# Side-chain recognition in a minibinder against a CRISPR-associated protein

The target was a CRISPR-associated protein from Bacteroidota.

Target sequence: MLINLSNHPLSQWSERQREAAHAQFGKVRDIPFPAIDPYATEQEIQNLAKEYFTQIEKMHQHERVKAVHLMGEFSFSFALVDLLKKSGFRVVVSTSERNVTVLENGEKQVKFNFVKFRNY

Starting binder sequence: DNTIVSNLDEAWARLDALLIANGISRSNRQRAKQFYVVRFEAEGGEATVGEIREMAQVFIDFLRAEAQ

Co-folded model of the target and the binder:
């Protein structure tokens, strides 16, 4: 399975992204990305990352985790990516093609289209 | 500072200079680079100079706390 630890649950993904995830990883399970307190200490963020790491290890014991899709707040993500990779988990992000079109009215239209999963 | 940097090598060079100035080890700078490169590209391939400075401070504070 793929663990989706991001601010965008599977239901919000494009069909292309969902199909790519299912084809490469099978099931997708959402874990809501935690709200990171802007006043949290670095130690509190590290401890929170360890809690999520432990949860992911428990899930892996029940069903093989093929990858962790991780996108969100930088300090928590940095701590958790390090823990996951050191334990042999594959950690990925989604890449997107950014297309900017300037409309005749002068407004900019920005579109992001899913391209692929990329390893940390 | 709202100056936009859309070149990854320049964004990293600016960030790394701040890490060096704050005594971050070569190995920890490589850890930060591996993460930053992936996130920079995944999040649109641009950042302001102010955002780069803020991100450098996040890495510095985190890596120093980890060494405790």
């Amino acid at each position: 399975m793929l663990i989706n630890l991001s601010n965008h649950p599977l239901s919000q993904w494009s069909e292309r992204q969902r199909e790519a995830a299912h084809a490469q990883f099978g099931k997708v399970r959402d874990i809501p990305f935690p709200a990171i307190d802007p006043y949290a200490t670095e130690q509190e963020i590290q401890n929170l990352a360890k809690e999520y790491f432990t949860q992911i290890e428990k899930m892996h014991q029940h069903e093989r985790v093929k990858a962790v899709h991780l996108m969100g707040e930088f300090s928590f993500s940095f701590a958790l990516v390090d823990l996951l990779k050191k334990s042999g988990f594959r950690v990925v992000v989604s890449t997107s093609e950014r297309n900017v079109t300037v409309l005749e009215n002068g407004e900019k239209q920005v579109k992001f289209n899913f391209v692929k999963f990329r390893n940390y | 500072d709202n100056t936009i940097v859309s070149n990854l090598d320049e964004a990293w060079a600016r960030l790394d200079a701040l890490l060096i100035a704050n005594g971050i080890s070569r190995s920890n700078r490589q850890r930060a680079k591996q993460f930053y490169v992936v996130r920079f590209e995944a999040e649109g391939g641009e950042a302001t100079v102010g955002e780069i400075r803020e991100m450098a401070q996040v890495f510095i504070d985190f890596l120093r706390a980890e060494a405790q």

All structures and binding outcomes here were predicted by computation; none was measured.

## 1. R39->H

In the starting design, the first parent, R39 on helix 2 hydrogen-bonded to the target's G72 backbone and S77 and lay against F74 and Y120. Changing it to histidine greatly reduced predicted binding. H39 kept only the F74 contact, probably because it was too short to reach the hydrogen-bonding partners. R39 was retained.

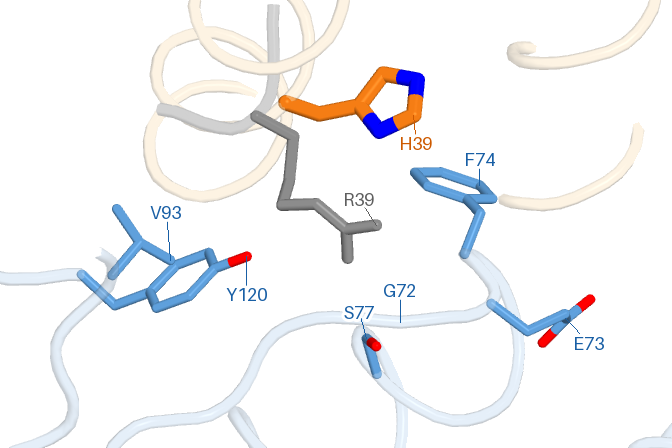
R39->H near target G72, F74, S77 and Y120, with the old side chain gray, the new one orange and target residues blue. These views use one predicted model apiece and draw its polar contacts as dashes; only those that persist from model to model count as bonds in the text.

## 2. F62->H

Binder F62, on helix 3, rested against target Q46, F78 and A79. With histidine in its place, the variant was a better predicted binder and became the parent. H62 still touched F78 and A79 and formed a hydrogen bond to target E42. A polar ring may have suited this border between hydrophobic and acidic surface.

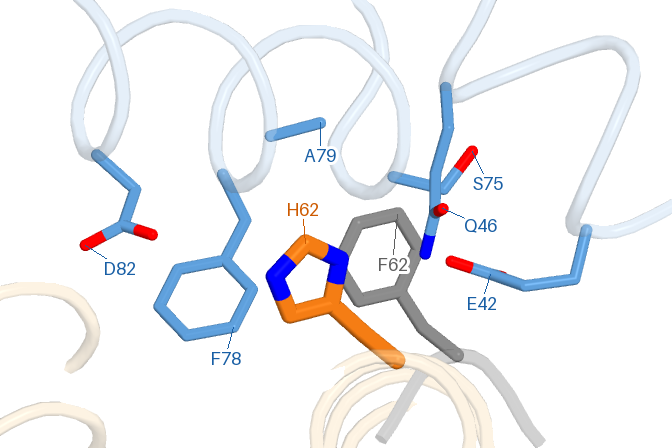
F62->H among target E42, Q46, F78 and A79.

## 3. F35->I

Isoleucine replaced F35 of binder helix 2, whose ring sat among target F74, S77, F78, V81 and Y120. Computed binding went down sharply, and the change was dropped. I35 kept these contacts except S77, while binder Y36 and L63 lost touch with target F74 and F78, respectively. The smaller, branched side chain probably filled the site less well and disturbed the packing around it.

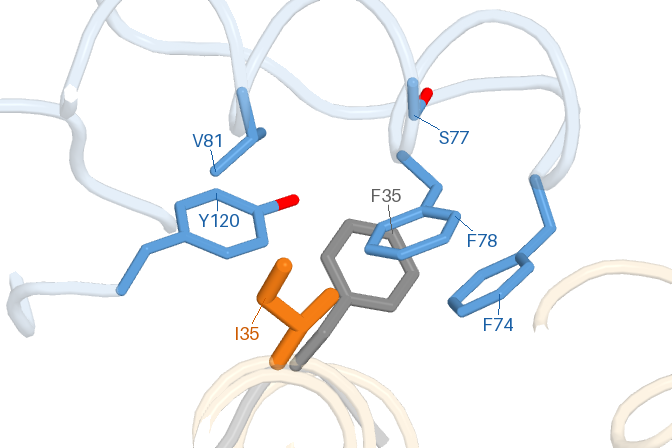
F35->I surrounded by target F74, S77, F78, V81 and Y120.

## 4. M55->R

M55, on binder helix 3, leaned on target F74. The arginine variant was predicted to bind far worse than the parent and was set aside. It could not be placed reliably on the target, so its contacts were unknown. One possibility was that a long, charged side chain was hard to accommodate beside the hydrophobic ring.

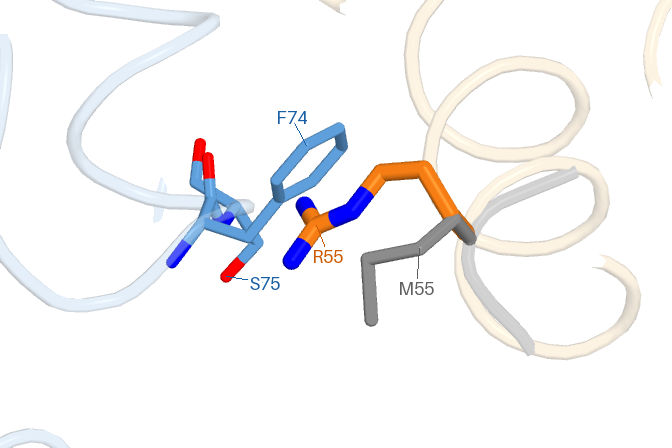
M55->R laid onto the parent's pose, beside target F74 and S75.

## 5. A65->L

Near the end of binder helix 3, A65 only grazed target E42 and Q46. Leucine here improved predicted binding and was carried forward. L65 made fuller contact with both residues and also reached target Q43. Glutamate and glutamine have nonpolar stems beneath their polar tips, and the larger side chain plausibly gained by covering them.

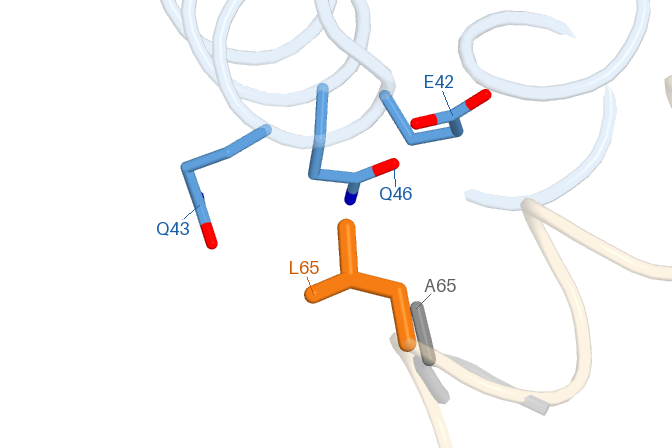
A65->L next to target E42, Q43 and Q46.

## 6. H62->K

In the new parent, binder H62 touched target F78 and A79, although its hydrogen bond to E42 was absent. A change to lysine gave a poorer predicted binder, so histidine stayed. K62 contacted E42, F78 and A79 and formed a salt bridge with target D82. However, binder L65 lost target Q46, and binder E66 lost its salt bridge to target K86. Those losses, or the cost of partly burying lysine's compact charge, may have outweighed the new ion pair.

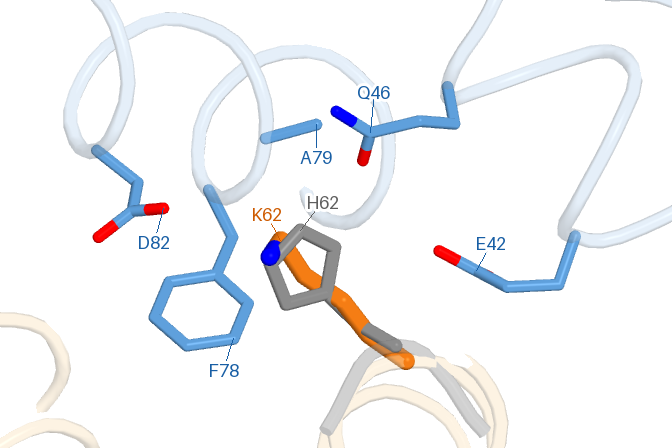
H62->K with target E42, F78, A79 and D82.

## 7. E43->A

E43 of binder helix 2, which lay against target M71, was trimmed to alanine. Predicted binding was essentially unchanged, and the parent was kept. A43 had no consistent partner on the target, which suggested that the glutamate's contact contributed little.

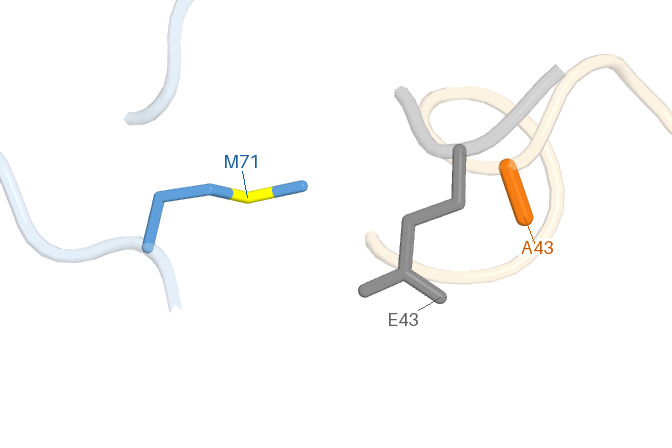
E43->A beside target M71.

## 8. V58->R

Arginine was substituted for V58, a binder helix 3 residue nestled against target F74 and S75. Computed binding fell steeply, and valine remained. No dependable bound arrangement emerged for the variant. A space fitted by a small hydrophobic side chain probably had little room for a long, charged one.

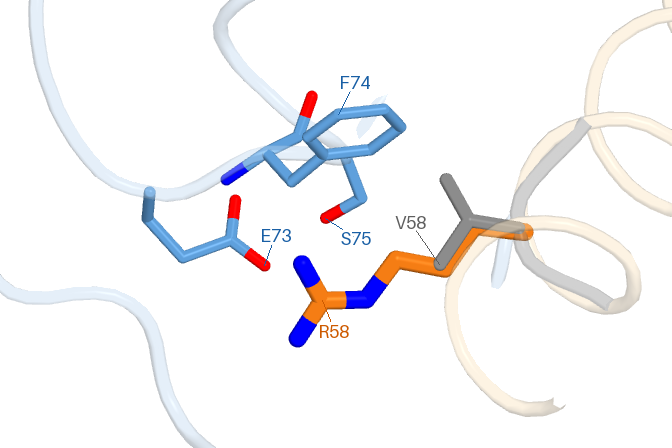
V58->R superimposed on the parent's pose, near target E73, F74 and S75.

## 9. F35->L

Binder F35, still in contact with target F74, S77, F78, V81 and Y120, was changed to leucine. The result was a much poorer predicted binder, which was not kept. Its position on the target was too uncertain for contacts to be assigned. Together with the isoleucine variant, it suggested that hydrophobicity alone could not replace the size and flat face of phenylalanine.

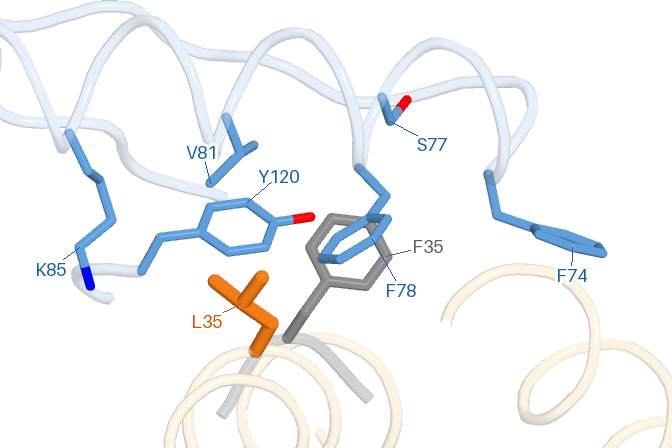
F35->L with target F74, S77, F78, V81 and Y120.

## 10. E41->D

On binder helix 2, E41 formed a salt bridge with target R118. Shortening it to aspartate left predicted binding about the same, and the parent continued with glutamate. D41 made the same ion pair, so either length of acidic side chain apparently served.

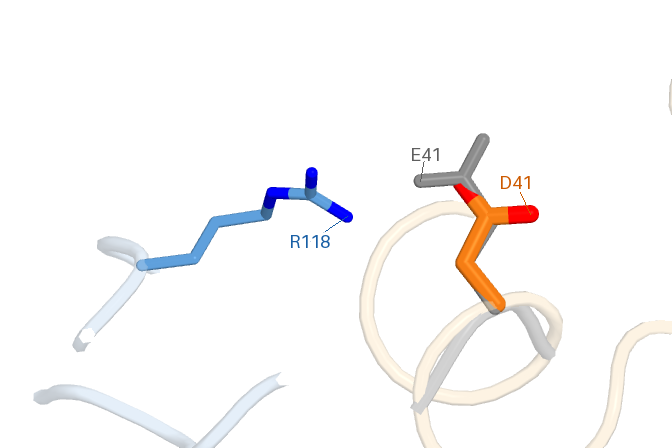
E41->D opposite target R118.

## 11. E66->R

Binder E66, at the end of helix 3, paired with target K86 but also sat near the like charge of target D82. When arginine reversed its charge, predicted binding was reduced, and the change was discarded. R66 put a positive charge close to K86. Trading that salt bridge for repulsion likely cost more than binder H62 recovered through added hydrogen bonds to target E42, Q46 and D82.

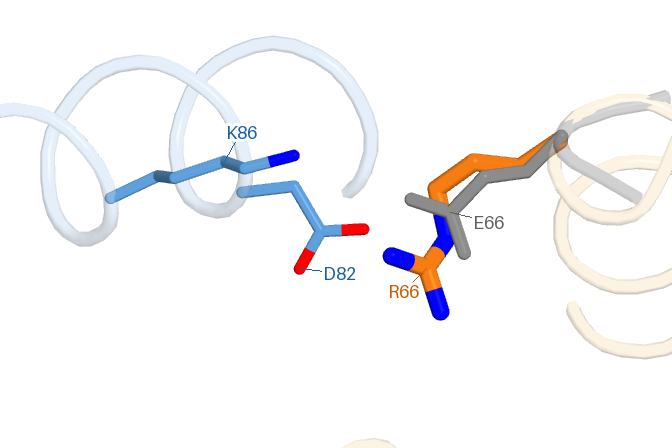
E66->R near target D82 and K86.

## 12. R39->M

Methionine replaced binder R39, which in this parent hydrogen-bonded to the target's G72 backbone and touched F74 and Y120. The variant was predicted to bind much worse and was not carried forward. M39 reached both aromatic rings but made no hydrogen bond, and binder F35 and Y36 lost contact with target F74. As with histidine, the missing backbone bond was a likely cause.

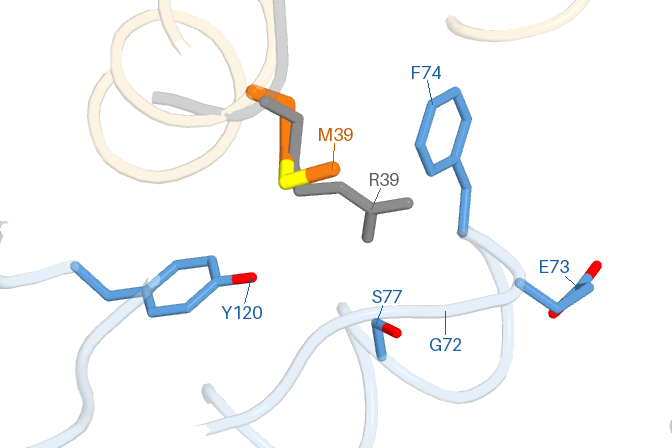
R39->M beside target G72, F74 and Y120.

## 13. R39->Y

The same binder arginine, with its bond to target G72 and its contacts with F74 and Y120, was changed to tyrosine. Computed binding went up, making this variant the parent. Y39 hydrogen-bonded to the backbone of both G72 and F74 and lay against F74, while binder H62 gained hydrogen bonds to target E42 and Q46. Tyrosine seemed to combine the reach that histidine lacked with the polar tip that methionine lacked; a positive charge was not required.

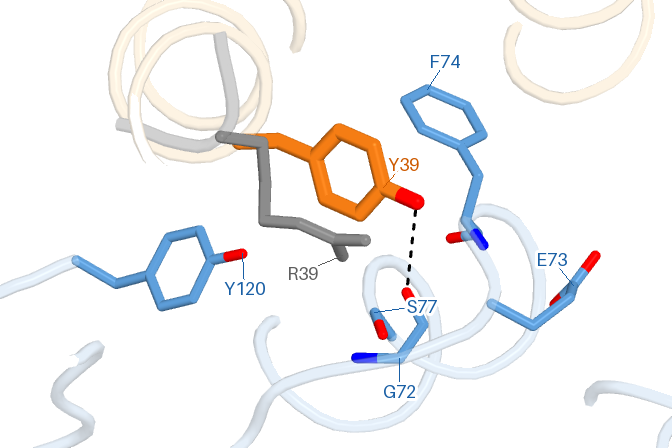
R39->Y alongside target G72, F74 and Y120.

## 14. M55->N

Binder M55, resting on target F74, was changed to asparagine. There was no appreciable shift in predicted binding, so the parent stood. N55 also touched F74. The position evidently tolerated a smaller, neutral polar residue, which pointed to bulk or charge as the earlier difficulty with arginine.

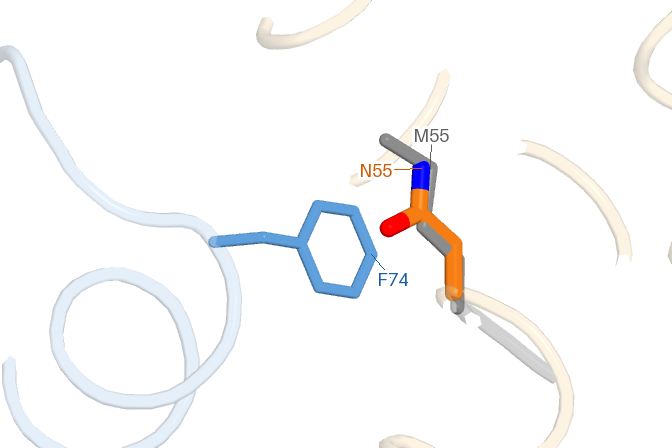
M55->N next to target F74.

## 15. M55->N and L63->F

Two changes on binder helix 3 were combined: asparagine for M55, which touched target F74, and phenylalanine for L63, which had no persistent target contact in this parent. Predicted binding was improved, and both changes were carried forward. N55 kept the F74 contact and F63 reached target F78, although binder H62 lost its hold on target Q46. Since M55->N alone had been neutral, the gain probably came from the added aromatic packing of F63.

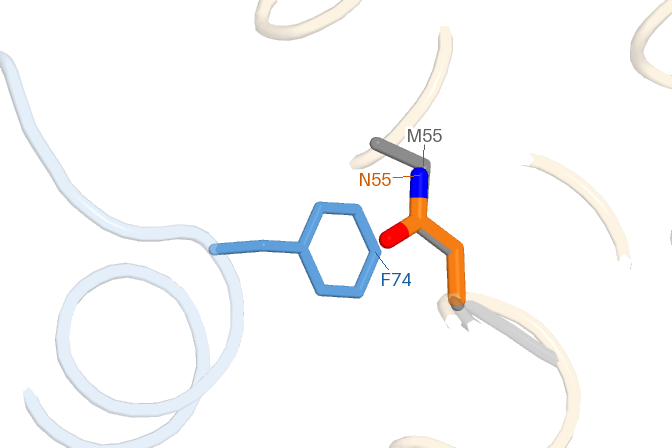
M55->N, one of the paired changes, beside target F74.

## 16. H62->R

Binder H62 hydrogen-bonded to target E42 and lay against both E42 and F78. With arginine there, computed binding stayed about level, and histidine was retained. R62 still touched both residues, hydrogen-bonded to target Q46 and formed a salt bridge with target D82. As in the lysine variant, binder E66 lost its bridge to target K86. The Q46 bond may have helped arginine break even where lysine had not, although their parents differed.

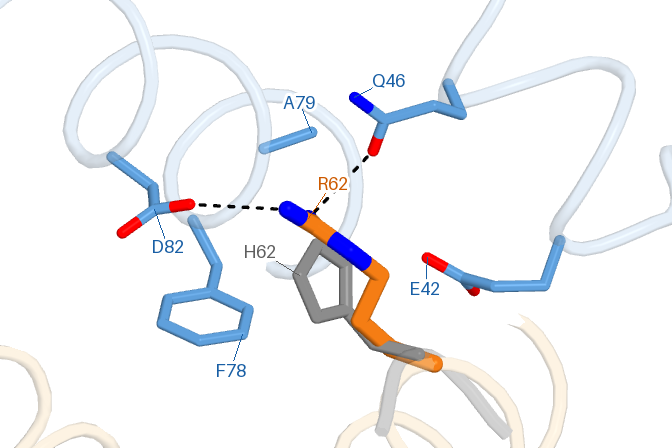
H62->R among target E42, Q46, F78 and D82.

## The best design and what the target favored

Variant 15 ranked highest and was predicted to bind far better than the start, with a confidently modelled interface. It carried R39->Y, M55->N, F62->H, L63->F and A65->L.

Final binder sequence: DNTIVSNLDEAWARLDALLIANGISRSNRQRAKQFYVVYFEAEGGEATVGEIRENAQVFIDHFRLEAQ

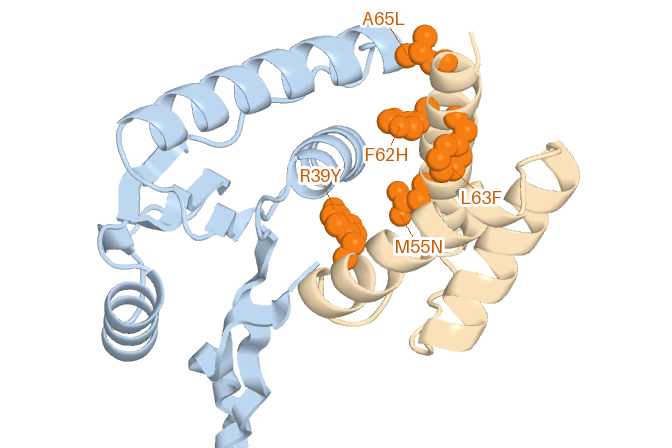
The whole final complex, with the target pale blue, the binder pale orange and the side chains that differ from the start as orange spheres.

The predictions favored a binder whose helices 2 and 3 covered target F74 and F78 with aromatic and other hydrophobic side chains. Binder position 35 called for phenylalanine over leucine or isoleucine, with Y36, V58, F59 and F63 packing around the same target rings. Position 39 favored a side chain able to hydrogen-bond to the target's G72 backbone, tyrosine more than arginine.

At the polar rim, the predictions preferred histidine or arginine at binder position 62, leucine over alanine at 65, and glutamate over arginine at 66, facing target K86. Binder positions 41, 43 and 55 accepted aspartate, alanine and asparagine, respectively, with little effect.

The changes to avoid, by these predictions, were removing the ring at binder position 35, losing the backbone hydrogen bond at 39, placing arginine at 55 or 58 beside target F74, and introducing lysine at 62 or arginine at 66.